Side-chain changes in a minibinder against a bacterial YlxR domain-containing protein

A loop methionine, with two prolines close behind it in the chain, is the most distinctive residue of this site on the target, a bacterial YlxR domain-containing protein. All structures and shifts in binding described here come from computation, not experiment.

Target sequence: MANKKIPMRQCVGCRELKPKKDMIRVIKTAAEDEASSQIVLDATGRKNGRGAYVCPNSECLRAAIKNKGLERSLKMPIPKEVYDTLTKEMEKFETR

Starting binder sequence: DDAIERILREAGLSGNARRRVRRALERNAHLLRSAEARRMFARLIDYHRREGYSDEEKAQGLFLTISFIRRNQ

The 73-residue binder meets the target mainly through helices 3 and 4. Helix 3 starts against the target loop from K75 to P79, which holds that methionine, M76, while helix 4 runs along target E34 to I39. Each mutant is made from and compared with the parent, the best design so far, and a change is carried forward only where stated.

1. The change is S to L at position 67, in helix 4, where the serine lies against target S36 and hydrogen-bonds to the backbone of target S37. The mutant ranks far lower. No reliable binding pose emerges. Leucine cannot make the hydrogen bond and is probably too bulky to sit so near the target backbone.

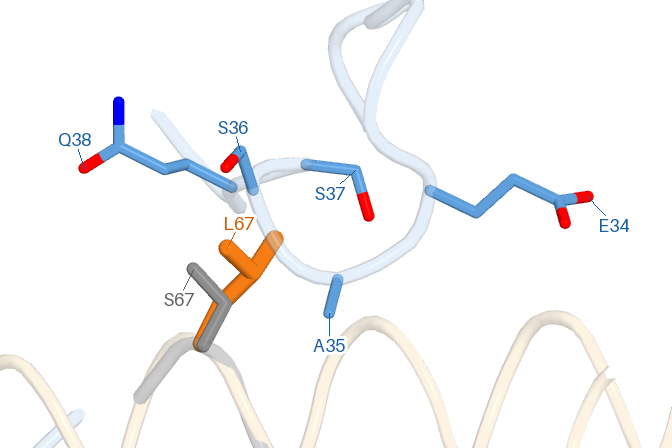
S to L at position 67, overlaid on the parent's pose, with the old side chain gray, the new one orange and target E34 to Q38 blue. In every panel, a dashed line is a polar contact in that particular model; the text counts only contacts that most of the models share.

2. S to I at position 67 replaces the same serine, beside target S36 and S37, with a beta-branched side chain. Predicted binding is greatly reduced. Again the binder cannot be placed with confidence, suggesting a need for small size, a hydroxyl or both.

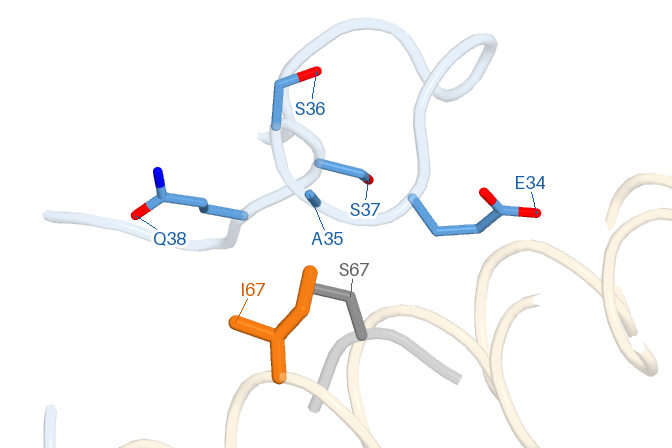
S to I at position 67, with target E34 to Q38.

3. F to T at position 63 removes a helix 4 ring that rests on target E34. The change is predicted to be damaging. Threonine still touches E34, and binder E51, Y53 and Q60 gain contacts with target K68, E71 and M76 respectively. The contacts do not explain the decline, though threonine's smaller nonpolar surface and poorer fit to a helix might.

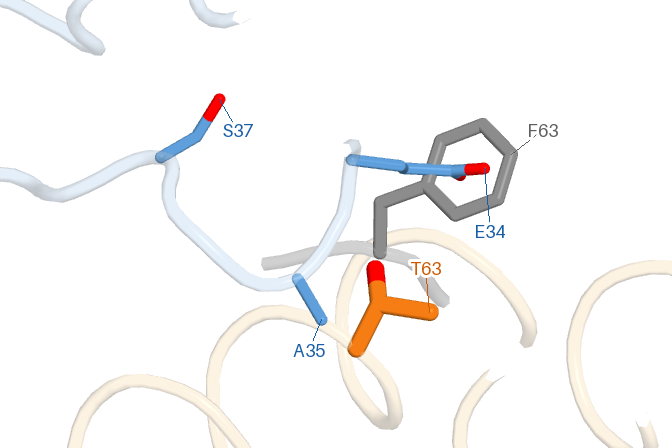
F to T at position 63, with target E34, A35 and S37.

4. E to K at position 36 reverses a helix 3 charge that sits near the likewise negative target E81. Predicted binding is essentially unchanged. The lysine hardly reaches E81, so the charge here probably matters little.

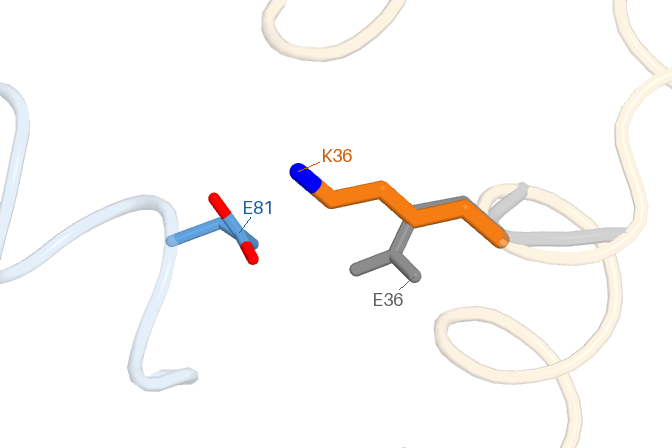
E to K at position 36 near target E81, with the parent overlaid on the mutant's pose.

5. R to T at position 43 shortens a helix 3 side chain that leans on target P77. The mutant ranks about level with the parent. Threonine only grazes the proline, which suggests that the arginine's packing adds little.

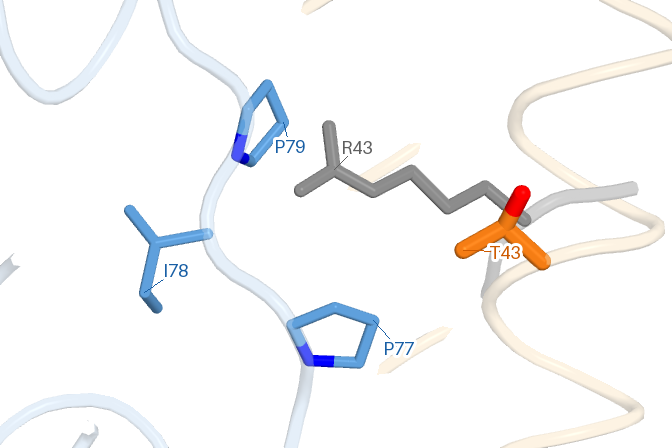
R to T at position 43, with target P77, I78 and P79.

6. R to E at position 20, in helix 2, replaces the salt-bridge partner of target E34. This mutant ranks lower. Its pose is uncertain, but repulsion between the new glutamate and the acidic loop around target E34 is a plausible cause.

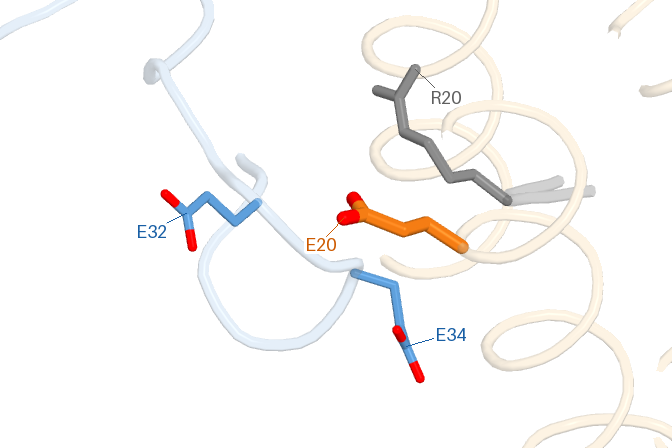
R to E at position 20, with target E32 and E34.

7. G to S at position 61 adds a side chain in helix 4, where glycine has no consistent contact with the target. Predicted binding is greatly improved, and the mutant becomes the parent. The serine nestles against target P77 and hydrogen-bonds to its backbone, probably anchoring the helix to this loop. Replacing glycine may also steady the helix. Binder E51 gains a salt bridge to target K68, binder Y53 a hydrogen bond to target E71, and binder Q60 a contact with target M76. These also appear in mutant 3, so the serine itself is the likelier explanation.

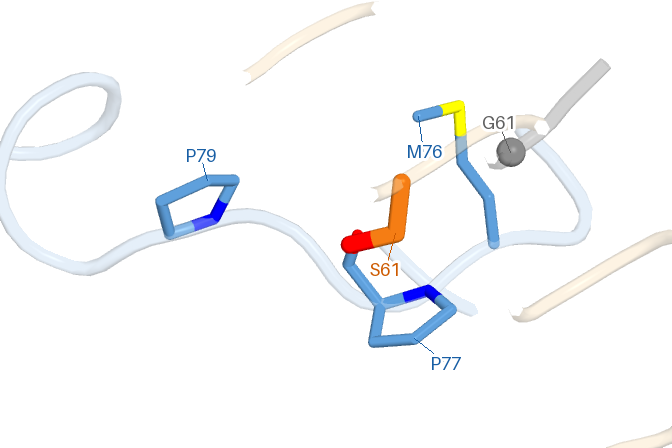
G to S at position 61, with target M76, P77 and P79.

8. T to L at position 65 alters a helix 4 residue that only brushes target P79. The mutant ranks higher and is carried forward. Leucine packs against the proline ring, and this nonpolar match seems to outweigh the loss of a salt bridge between binder R70 and target D33.

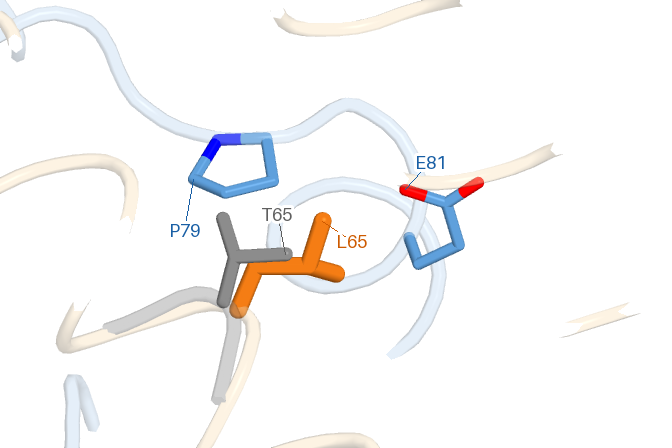
T to L at position 65, with target P79 and E81.

9. R to N at position 20 puts a neutral amide in place of the arginine paired with target E34. The change is predicted to be tolerated, without gain. Asparagine scarcely meets E34, so the salt bridge appears dispensable in this parent, and mutant 6 more likely suffers from its added negative charge.

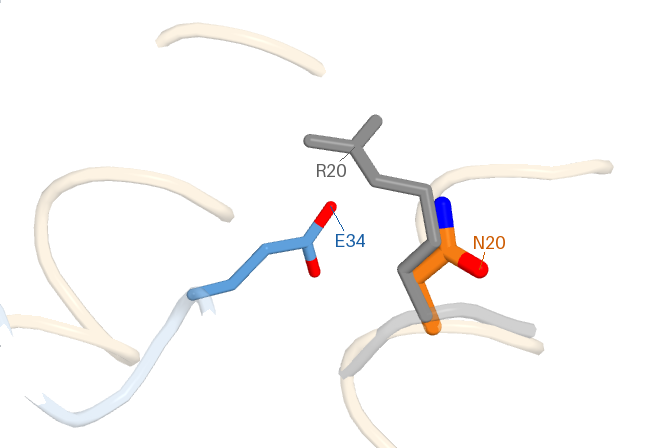
R to N at position 20, with target E34.

10. R to F at position 71, in helix 4, replaces an arginine that hydrogen-bonds to the backbone of target S36 and lies along target Q38. The ranking hardly moves. The ring covers both residues without the hydrogen bond, which is apparently not essential.

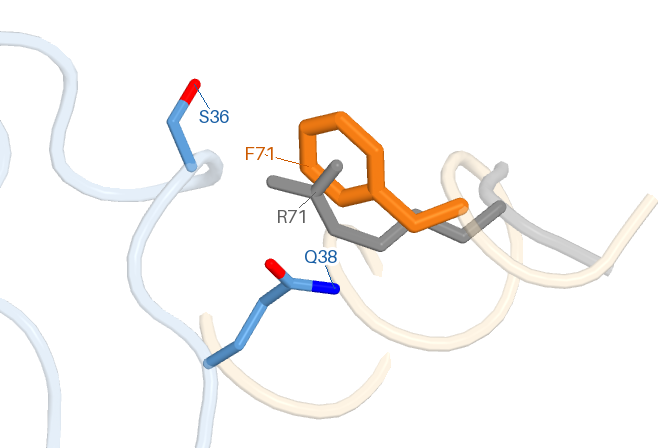
R to F at position 71, with target S36 and Q38.

11. E to M at position 57 removes a helix 4 charge in marginal contact with target K75, M76 and P77. Predicted binding stays about the same. Methionine settles on P77 while binder Y47 loses its contact there, so the two effects may cancel.

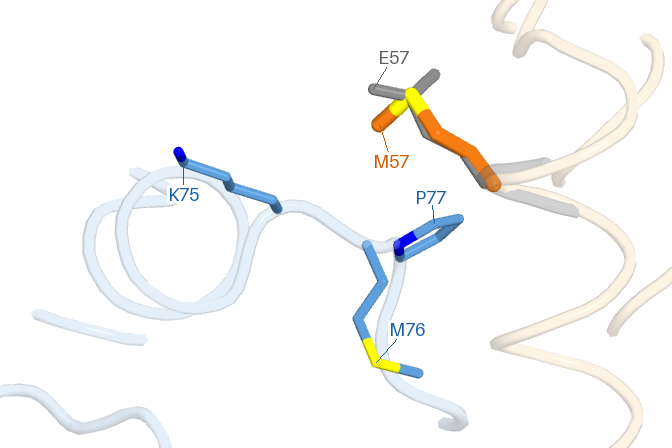
E to M at position 57, with target K75, M76 and P77.

12. Q to D at position 60 alters a helix 4 residue that hydrogen-bonds to target K28 and touches target M76. The mutant ranks alongside the parent. Aspartate forms a salt bridge with K28 and keeps the M76 contact, so either kind of polar partner seems to suit the lysine.

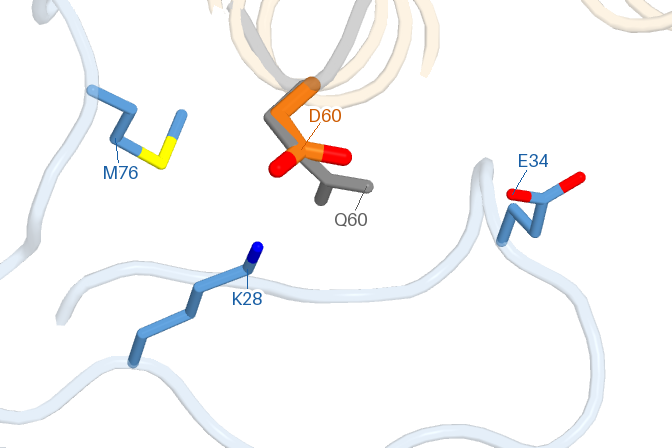
Q to D at position 60, with target K28, E34 and M76.

13. R to E at position 71 reverses the charge of the residue contacting target S36 and Q38. This is predicted to be neutral. The glutamate makes only glancing contact with Q38, while binder F63 picks up target A35. A positive charge seems unnecessary here.

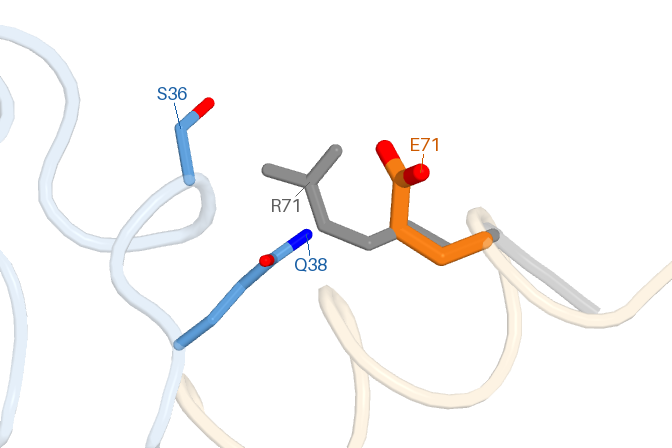
R to E at position 71, with target S36 and Q38.

14. R to L at position 71 swaps the same arginine, beside target S36 and Q38, for an aliphatic side chain. Predicted binding shows no clear shift. Leucine keeps the Q38 contact, and binder F63 again reaches target A35. Lying near the binder's end may make this position permissive.

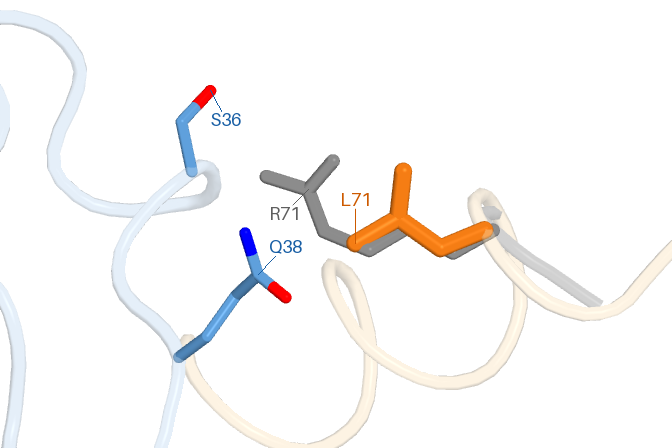
R to L at position 71, with target S36 and Q38.

15. F to H at position 63 exchanges the ring on target E34 for a smaller, more polar one. Mutant and parent rank about equally. Histidine touches both target E34 and A35, and may preserve enough packing surface where threonine does not.

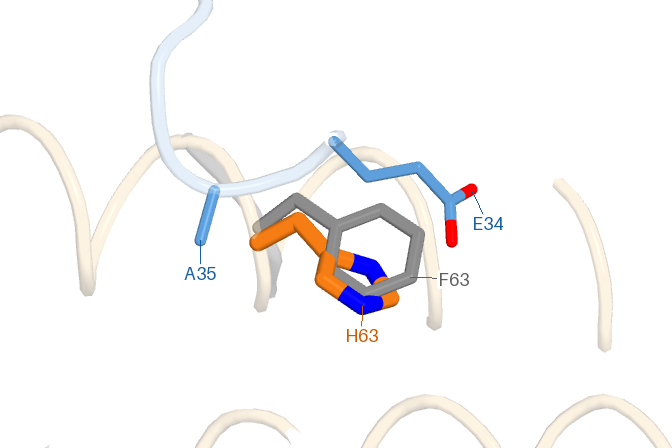
F to H at position 63, with target E34 and A35.

16. F to N at position 68 replaces a helix 4 ring lying against E81 and V82 in a target helix. Predicted binding is much as before. Asparagine keeps both contacts and hydrogen-bonds to target T85, perhaps compensating for the lost nonpolar surface.

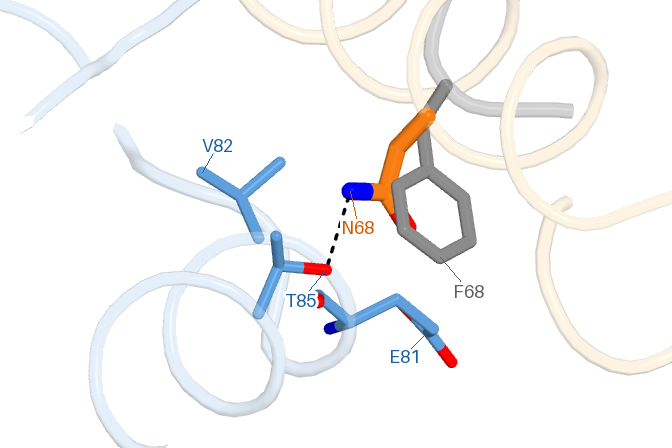
F to N at position 68, with target E81, V82 and T85.

17. F to L at position 63 trades the ring on target E34 for a branched aliphatic group. The change is predicted to be advantageous and is kept. Leucine contacts target E34 and A35. Binder E56 no longer sits near the like charge of target E34, while binder L64 and I66 lose contact with target V82 and A35 respectively. Histidine also reaches A35, so that contact alone is no explanation. Leucine's nonpolar shape and preference for helices may be what counts.

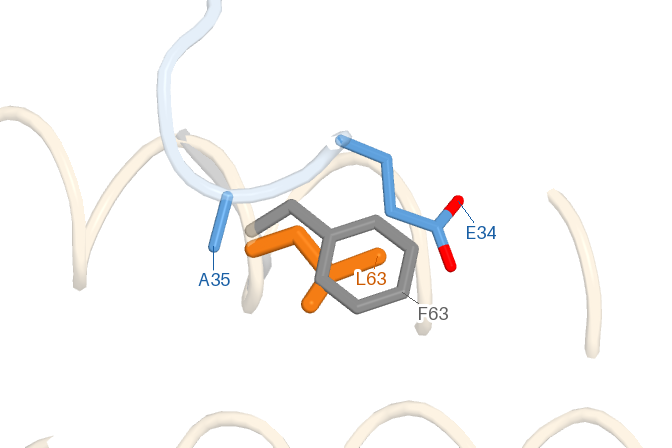
F to L at position 63, with target E34 and A35.

18. R to N at position 71 shortens an arginine that, in this parent, rests on target Q38 and hydrogen-bonds to it. The rank is little changed. Asparagine all but loses Q38, again suggesting that this contact contributes little.

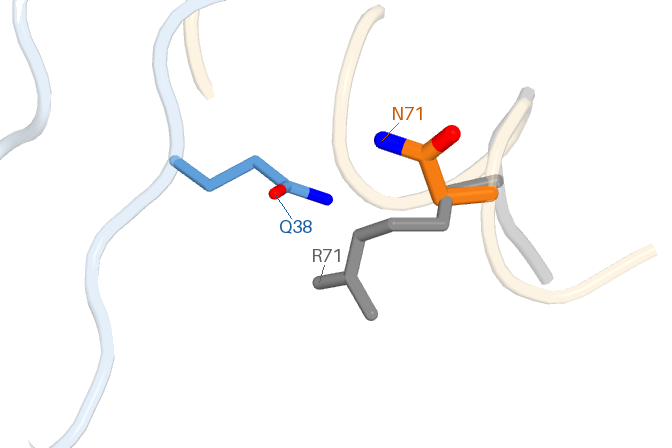
R to N at position 71, with target Q38.

19. Y to L at position 53 alters a binder loop residue that hydrogen-bonds to target E71 and packs against both it and target P77. Predicted binding is reduced. Leucine retains only the P77 contact, so tyrosine's reach and hydroxyl probably matter for holding the target glutamate.

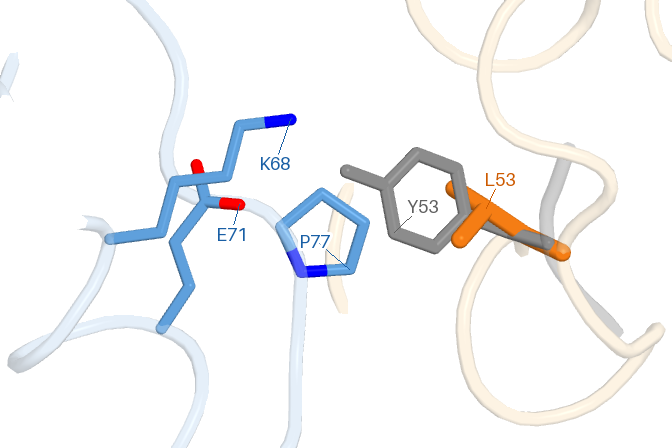
Y to L at position 53, with target K68, E71 and P77.

The best design overall is mutant 17, which combines G to S at position 61, L in place of F at position 63, and T to L at position 65. It ranks far higher than the start, and its interface is predicted with confidence.

Final binder sequence: DDAIERILREAGLSGNARRRVRRALERNAHLLRSAEARRMFARLIDYHRREGYSDEEKAQSLLLLISFIRRNQ

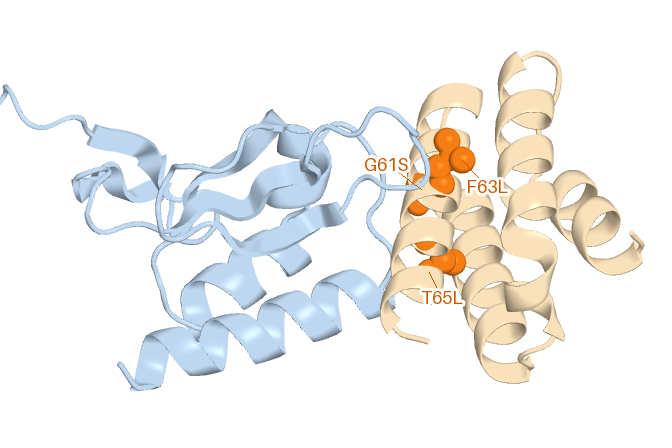
The final complex, with the target pale blue, the binder pale orange and side chains that differ from the start as orange spheres.

The predictions favor a helix 4 that holds two target loops through serine hydrogen bonds to their backbones, from binder S61 to target P77 and from binder S67 to target S37. Leucine is preferred at position 63, against target E34 and A35, and at position 65, against target P79. Tyrosine at position 53 links target E71 and P77. Binder L64, on target I39, M76 and P79, and binder R70, bonded to target A35 and S36, also sit in the modelled interface, though no mutant tests them.

Binder positions 36, 43, 57, 60 and 68 each accept the one alternative tried, and position 71 accepts aromatic, aliphatic, acidic and amide side chains. The predictions argue against bulky nonpolar residues at position 67, glycine at 61, threonine at 63 or 65, leucine at 53, and glutamate at 20, where the binder faces the target's acidic loop.